Scientist: The target is a putative NAD(P)H nitroreductase from Paenibacillaceae: MEVGYKGIATTVRERRTINDFNGQPVSKEVLIELLNDAVWAPFHSKTEPWRFILFHGDGRRQFSDAVLRTYSQEKREQYADRVSDTYCNVVPVHLLVLIREELRQKEWEEAFAAASALIQNLQLLAWERKIGVVWKTNDYNENSEFREGTGVKPGEKVVGTLHMGYFDPKKVRRAKPRTPAETLITWVDS

The starting nanobody, numbered sequentially along its chain, is: AVQLQASGGGFVQPGGSLRLSCAASGFDLDRYASNWFRQAPGKEREFVSEIRRISDRIYYADSVKGRFTISRDNSKNTVYLQMNSLRAEDTATYYCAKRPVLPPPSEEDNYWGQGTQVTVSS

Modelled complex:
């Protein structure tokens, strides 16, 4: 076992989705470093298919308001305070990972795969800095109020909404076991 | 199997107190908040209180602020709701639930336990 393989495999196995953060801010400098590394995901198009909208600091109000615009009046009355507190005060970062509109289905599928690889890079890189991530795919991503409120352009797809922040490592639970990969292999070796 | 068992309901006079318990088993909860909801006859289920695991945030519906207190005992994997100064309008079946911490808050992500009846009547 060579050095490096053991380290990468450990991070892959130990990373957990984190959706309850401690409220400690994440600096813009750290976020830029993470994204500069994460964009080394592979892609097939002539130029990178992805772009980012990042809500940070007081800018988180814009993300929160965009989500709340998608609520009915009754839902706002029950949840608005918790949503606003969560998105403006507890979670330090909201990141939309977007892919541009493509005319052909194959190019869309390739862009989605590329952005998904980027997101996994980002989740692993963040984990090594003790930054947790949850990757959400919300139904309101297609809602015109949300898209207008967040700056998602017509035709763009939201591949993920990532909430990011520091967390208490003592409160992280163990992962569910995985099915051994050998039981999922169909060998064609003759 | 996941189980959430709410208990501690009963009959109480206005101004009285009750303590509800919600014991959880078979459930991995590190990604969820613990909540109380209630449903009176003929009404929609409504939020009562939430306690989060990591951030220590606690939320209450306006109708119960100052009268109800949520707490958690991690060693017993149990969430409590202390209800004081009870009023007739607090009469409902009370449910404990686990839900994602991060919005949107919606019922499709909740896991609901069995309810316990609270009746406030003179």
């Amino acid at each position: 076992m060579e050095v490096g393989y053991k380290g990468i495999a450990t991070t892959v196995r130990e990373r957990r989705t984190i959706n309850d953060f401690n409220g400690q801010p994440v600096s813009k400098e750290v976020l830029i470093e993470l994204l500069n590394d994460a964009v080394w995901a592979p892609f097939h198009s002539k130029t990178e298919p992805w772009r980012f909208i990042l809500f940070h600091g007081d800018g988180r109000r814009q993300f929160s308001d965009a989500v709340l615009r998608t609520y009915s009046q009754e839902k706002r009355e029950q949840y608005a305070d918790r949503v606003s507190d969560t998105y403006c005060n507890v979670v330090p970062v909201h990141l939309l990972v977007l892919i541009r509109e493509e005319l052909r289905q194959k190019e869309w599928e390739e862009a989605f795969a590329a952005a998904s690889a980027l997101i996994q890079n980002l989740q692993l890189l963040a984990w090594e800095r003790k930054i947790g991530v949850v990757w959400k795919t919300n139904d309101y991503n297609e809602n015109s109020e949300f898209r207008e409120g967040t700056g998602v352009k017509p035709g763009e797809k939201v591949v993920g909404t990532l909430h990011m922040g520091y967390f208490d490592p003592k409160k992280v639970r163990r992962a569910k076991p995985r099915t051994p990969a050998e039981t999922l292999i169909t060998w064609v070796d003759s | 199997a996941v189980q959430l068992q709410a208990s501690g309901g009963g009959f109480v006079q206005p101004g009285g107190s009750l303590r509800l318990s919600c014991a959880a088993s078979g459930f991995d909860l590190d990604r969820y908040a613990s909540n109380w909801f209630r449903q009176a006859p003929g009404k929609e289920r409504e939020f009562v209180s939430e306690i989060r695991r990591i951030s220590d945030r606690i939320y209450y519906a306006d109708s119960v602020k100052g009268r109800f207190t949520i707490s958690r005992d991690n060693s017993k994997n149990t969430v409590y709701l202390q209800m004081n100064s009870l009023r007739a309008e607090d009469t409902a079946t009370y449910y404990c639930a686990k839900r994602p911490v991060l919005p949107p808050p919606s019922e499709e992500d909740n896991y609901w336990g069995q309810g316990t009846q609270v009746t406030v009547s003179s």

Colleague: All structures and effects on binding here are computed predictions, not measurements.

Scientist: The first mutant combines R31S and R52K. The binder's R31, in CDR1, grazes target N19, while R52, in CDR2, hydrogen-bonds to target T86. What happens?

Colleague: It ranks lower than the start, with no reliable pose. Lysine may not reproduce arginine's hydrogen bond, but either substitution could be responsible.

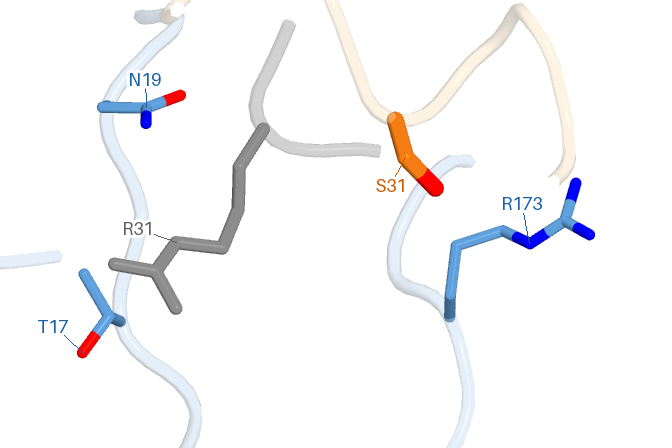
R31S overlaid on the earlier pose near target T17, N19 and R173, with the old side chain gray, the new one orange and target residues blue. Dashes in these pictures mark polar contacts in a single prediction; the text goes by what most predictions agree on, which may be fewer bonds.

Scientist: What about D30N? This CDR1 aspartate rests against target R173.

Colleague: The modelled interaction gets weaker. The placement is uncertain, but a negative charge near R173 may help in this setting.

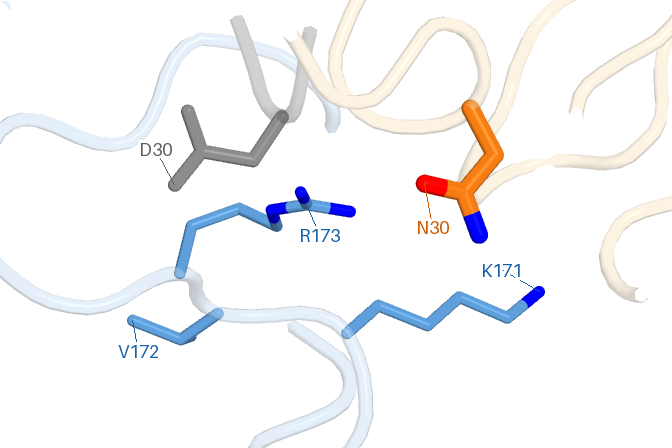
D30N overlaid on the earlier pose, beside target K171, V172 and R173.

Scientist: In CDR2, I54 lies against target D20 and K171, and its backbone hydrogen-bonds to D20. How does I54N fare?

Colleague: It ranks lower, and its contacts can't be trusted. A small polar amide probably covers that surface less well than isoleucine.

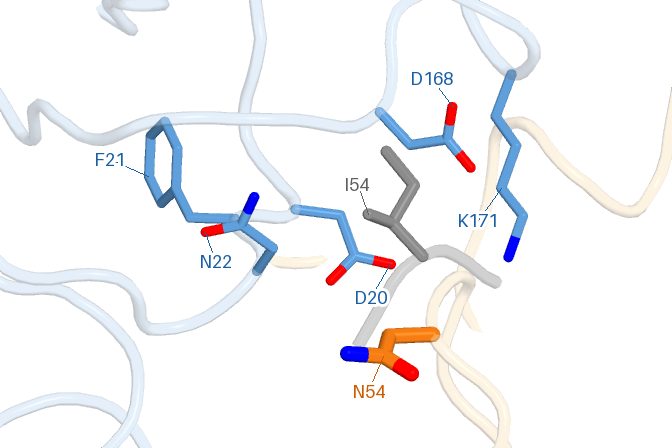
I54N overlaid on the earlier pose, near target D20, F21 and K171.

Scientist: Next come L102Q and P105Y together, in CDR3. The leucine touches target N19 and H163, and the proline touches target Y71 and Y79.

Colleague: That mutant ranks far lower. Without a dependable structure, the pair alone can't tell us whether lost leucine packing or a reshaped loop matters more.

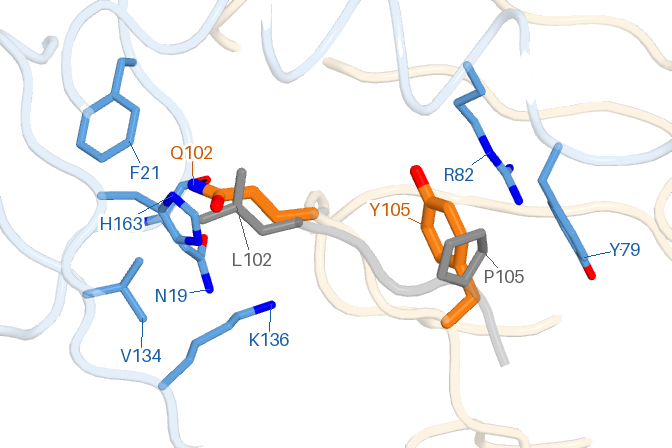
L102Q and P105Y, with target N19, Y79, R82 and H163.

Scientist: And P105L, replacing that same proline against target Y71 and Y79?

Colleague: The modelled interaction gets much weaker, with no convincing placement. Leucine may give up proline's rigidity without offering useful contacts in return.

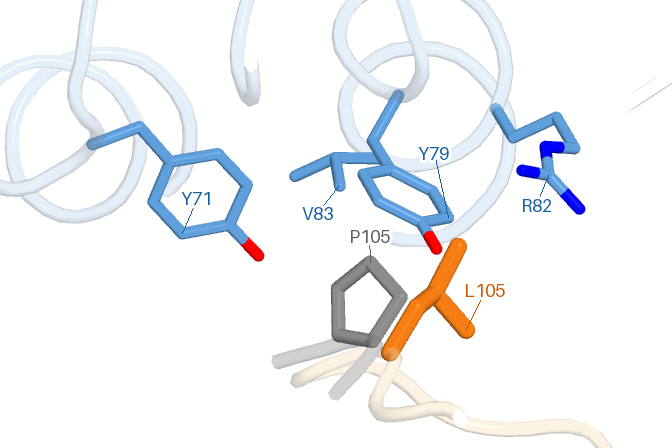
P105L among target Y71, Y79, R82 and V83.

Scientist: What about D28E with R99Y? D28 in CDR1 forms a salt bridge with target R173, and R99 in CDR3 sits near the like-charged target R82.

Colleague: The pair ranks far lower, and its geometry is unresolved. The longer acid might misalign the bridge, or the ring might fit poorly; their effects can't be separated.

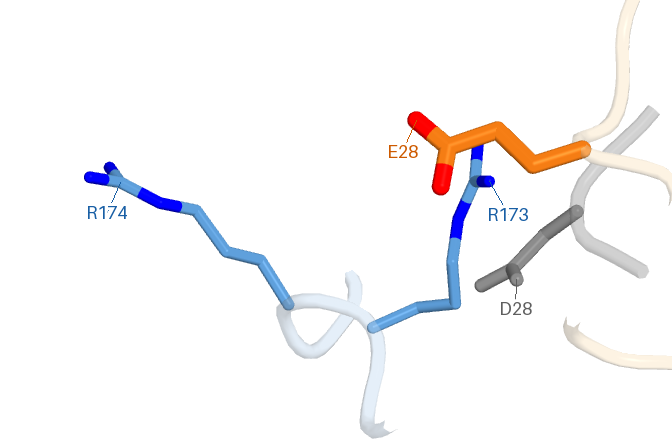
D28E overlaid on the earlier pose, beside target R173 and R174.

Scientist: Suppose R99Q alone removes the binder's positive charge near target R82?

Colleague: It ranks lower, with no trustworthy pose to explain why. The arginine presumably contributes something that outweighs the repulsion.

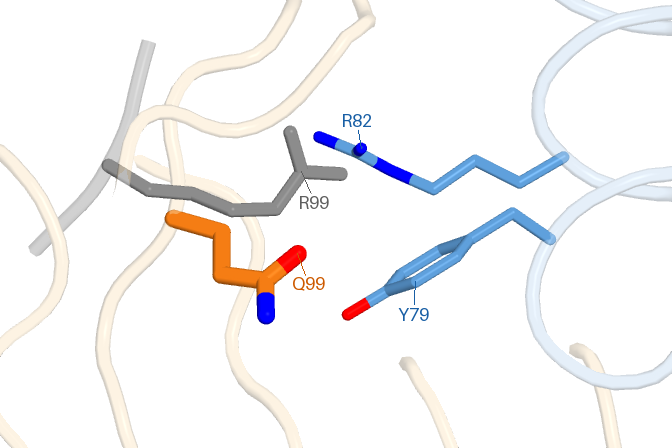
R99Q near target Y79 and R82.

Scientist: How does P105Y do by itself, in place of the proline touching target Y71 and Y79?

Colleague: It ranks higher and becomes the current lead. Y105 lies against target Y79, R82 and V83, and hydrogen-bonds to T86 and, through its backbone, K75. A ring tipped with a hydroxyl seems to suit this helical surface as leucine doesn't. Binder E107 also gains a hydrogen bond to target Y79, though binder D28 loses its salt bridge. This points to L102Q as the liability in the earlier pair.

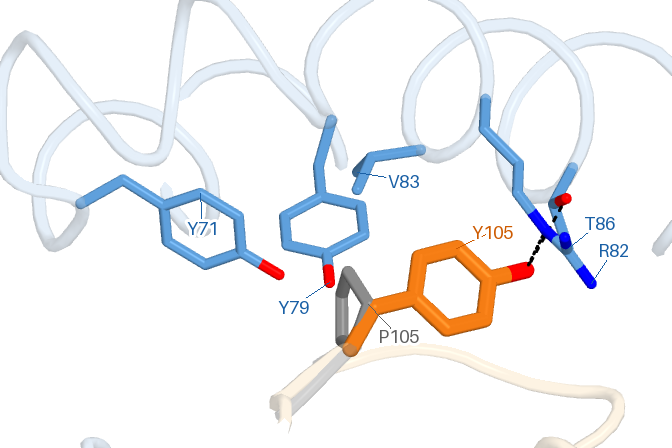
P105Y with target Y79, R82, V83 and T86.

Scientist: In this lead, binder D30 hydrogen-bonds to the backbone of target R173. What does D30N do here?

Colleague: The modelled interaction gets much weaker. No clear pose emerges, but the neutral amide may be a poorer partner for that backbone in this arrangement of the loops.

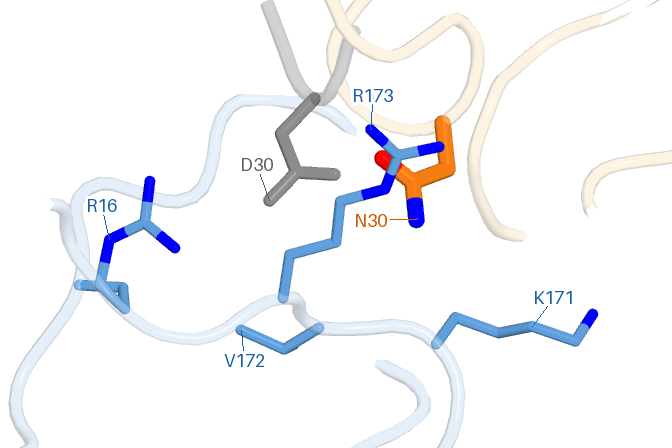
D30N overlaid on the earlier pose, near target R16, V172 and R173.

Scientist: E50, in the binder's framework, forms a salt bridge with target R82. What comes of E50D?

Colleague: It ranks far lower, and its position on the target is unclear. Aspartate keeps the charge but is one carbon shorter, so it may fail to reach the arginine.

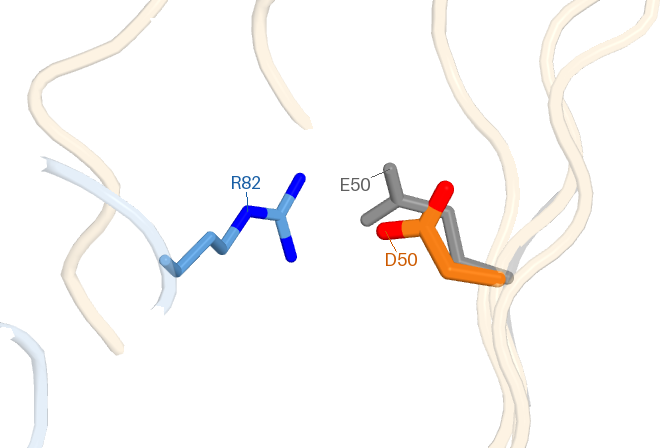
E50D overlaid on the earlier pose, beside target R82.

Scientist: And D30N together with R53Y? D30 hydrogen-bonds to the backbone of target R173, while R53 in CDR2 hydrogen-bonds to the backbone of target K171 and sits near positive R173.

Colleague: This mutant ranks higher, so both substitutions join P105Y in the current lead. N30 moves to target I18 and N19, hydrogen-bonding to the backbones of N19 and D20. Y53 only brushes target K171, and binder I54 now reaches target F21. Since D30N alone ranks far lower in the same background, the gain depends on R53Y. Removing arginine from a positive patch may let the loops settle differently and make the acid at 30 dispensable.

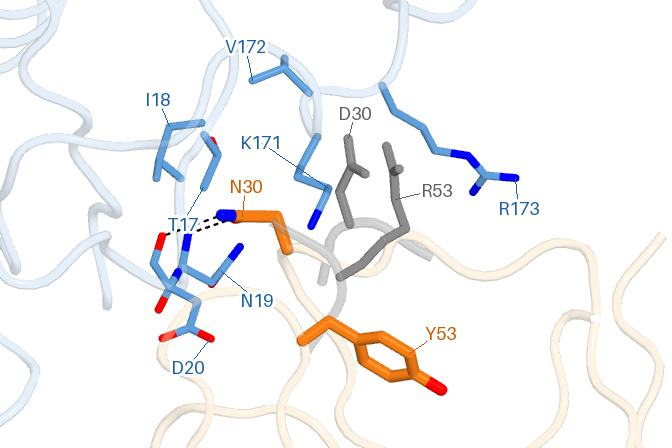
D30N and R53Y, with target I18, N19, D20, K171 and R173.

Scientist: Binder R31 now rests on target N19. What if R31E reverses its charge?

Colleague: The ranking stays about level, and the current lead keeps R31. Glutamate rests on N19 too, which suggests that this contact needs the length of the side chain more than a particular charge.

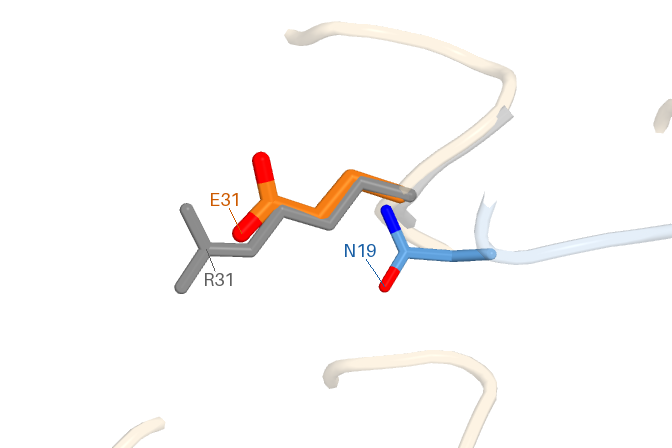
R31E beside target N19.

Scientist: How about I54M? The isoleucine currently touches target D20, F21 and K171.

Colleague: The modelled interaction gets stronger, and M54 enters the current lead. It keeps those contacts and extends to target F167 and D168, while binder Y53 settles against target K171. A long, flexible, nonpolar side chain appears to fill this patch more fully, which also fits the lower rank of the short, polar asparagine.

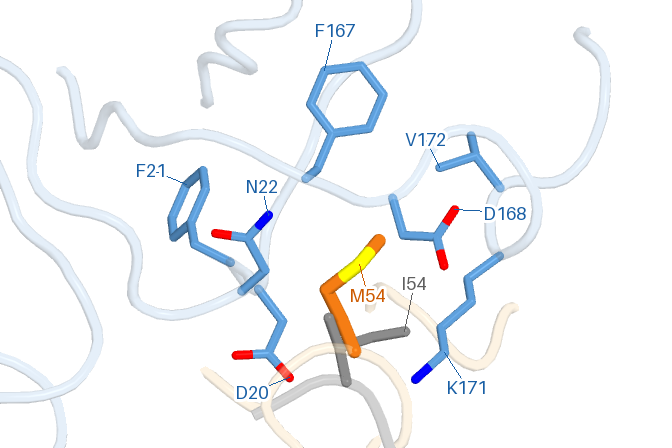
I54M among target D20, F21, F167, D168 and K171.

Scientist: P103 in CDR3 sits against target V83, T86 and Y87, and its backbone hydrogen-bonds to target K136. Where does P103Y land?

Colleague: It ranks lower. The tyrosine still touches V83 and Y87 but trades T86 and K136 for target Y79 and R82. Meanwhile binder Y105 loses its packing against R82 and V83, so the two rings probably compete for one surface.

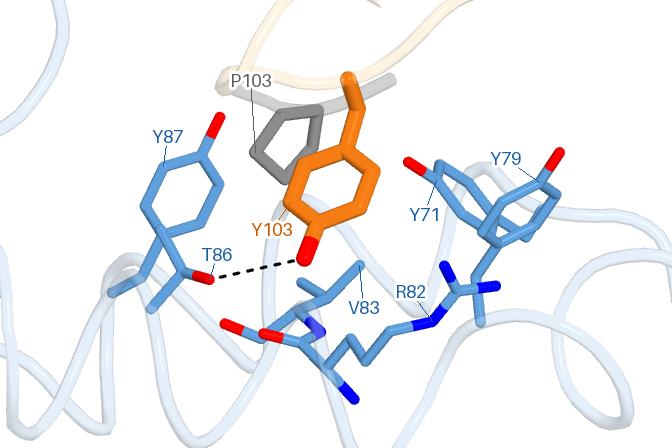
P103Y with target Y79, R82, V83, T86 and Y87.

Scientist: Binder Y53 lies against target K171 and hydrogen-bonds to it through its own backbone. What happens when Y53R restores the starting residue?

Colleague: The modelled interaction becomes much weaker. Arginine still touches K171, but places one positive charge beside another. Binder N30 also loses its contact with target I18 and its side-chain hydrogen bonds to the backbones of N19 and D20. Repulsion at 53 may therefore unsettle neighbouring CDR1, which agrees with N30 faring poorly whenever it is paired with R53.

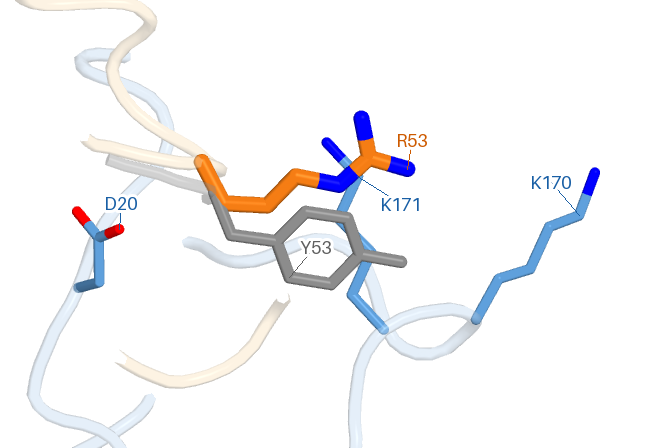
Y53R near target D20, K170 and K171.

Scientist: What about L102Y? In the current lead, that CDR3 leucine touches target N19.

Colleague: This one ranks far lower. The ring keeps N19 and reaches target K136, but contacts disappear elsewhere: binder N30 loses a hydrogen bond to target D20, binder M54 leaves target D168, and binder Y105 leaves target R82. The extra bulk may nudge all three loops out of place.

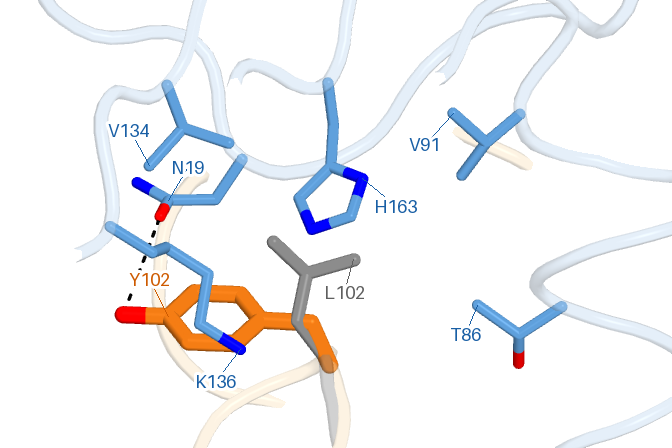
L102Y among target N19, V134, K136 and H163.

Scientist: And N30D? The binder's asparagine touches target I18 and hydrogen-bonds to the backbones of N19 and D20.

Colleague: The modelled interaction is essentially unchanged, so N30 stays. Aspartate only skims target T17 through D20, and binder M54 loses some packing. New contacts, including a hydrogen bond from binder Y53 to the backbone of target K171, may compensate. With tyrosine at 53, either residue serves at 30, which points to R53Y as the source of the gain when the two changed together.

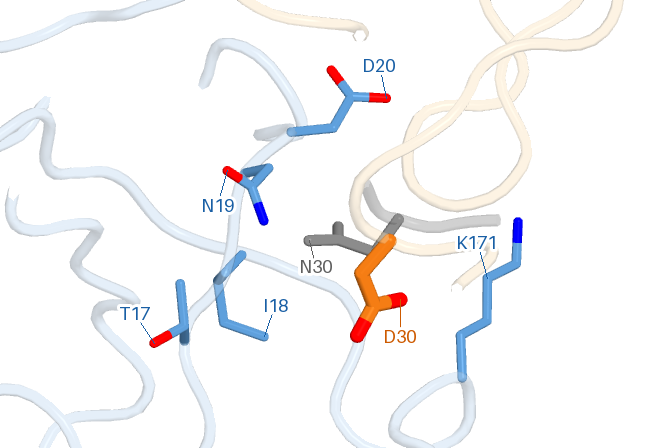
N30D beside target T17, I18, N19 and D20.

Scientist: Which design ranks highest overall?

Colleague: The one carrying D30N, R53Y, I54M and P105Y. It ranks far higher than the start, and its interface is predicted with moderate confidence. Its sequence is: AVQLQASGGGFVQPGGSLRLSCAASGFDLNRYASNWFRQAPGKEREFVSEIRYMSDRIYYADSVKGRFTISRDNSKNTVYLQMNSLRAEDTATYYCAKRPVLPPYSEEDNYWGQGTQVTVSS

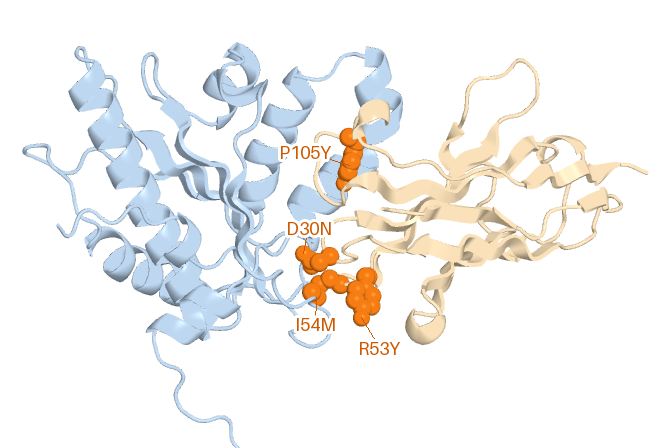
The final complex, with the target pale blue, the binder pale orange and the side chains that differ from the start as orange spheres.

Scientist: So what does this target want from a binder?

Colleague: Along the target's helical surface from Y79 to Y87, the predictions favor tyrosine at binder position 105 beside a compact proline at 103, with a glutamate at 50 long enough to reach target R82. Arginine is preferred at binder 99, where it hydrogen-bonds to target Y79 in the final model. Binder R52 hydrogen-bonds to target T86, and binder R57 and Y59 engage target D85, though no mutant isolates their contributions.

At the target loops around D20 and K171, the predictions favor a long nonpolar side chain such as methionine at binder 54 and an uncharged tyrosine at 53. Leucine at binder 102 suits the space beside target N19. Binder position 31 accepts arginine or glutamate, and 30 accepts asparagine or aspartate once Y53 is present.

They disfavor arginine at 53, a small polar residue at 54, a shorter acid at 50, glutamine at 99, glutamine or tyrosine at 102, leucine at 105, and a second tyrosine at 103 next to Y105.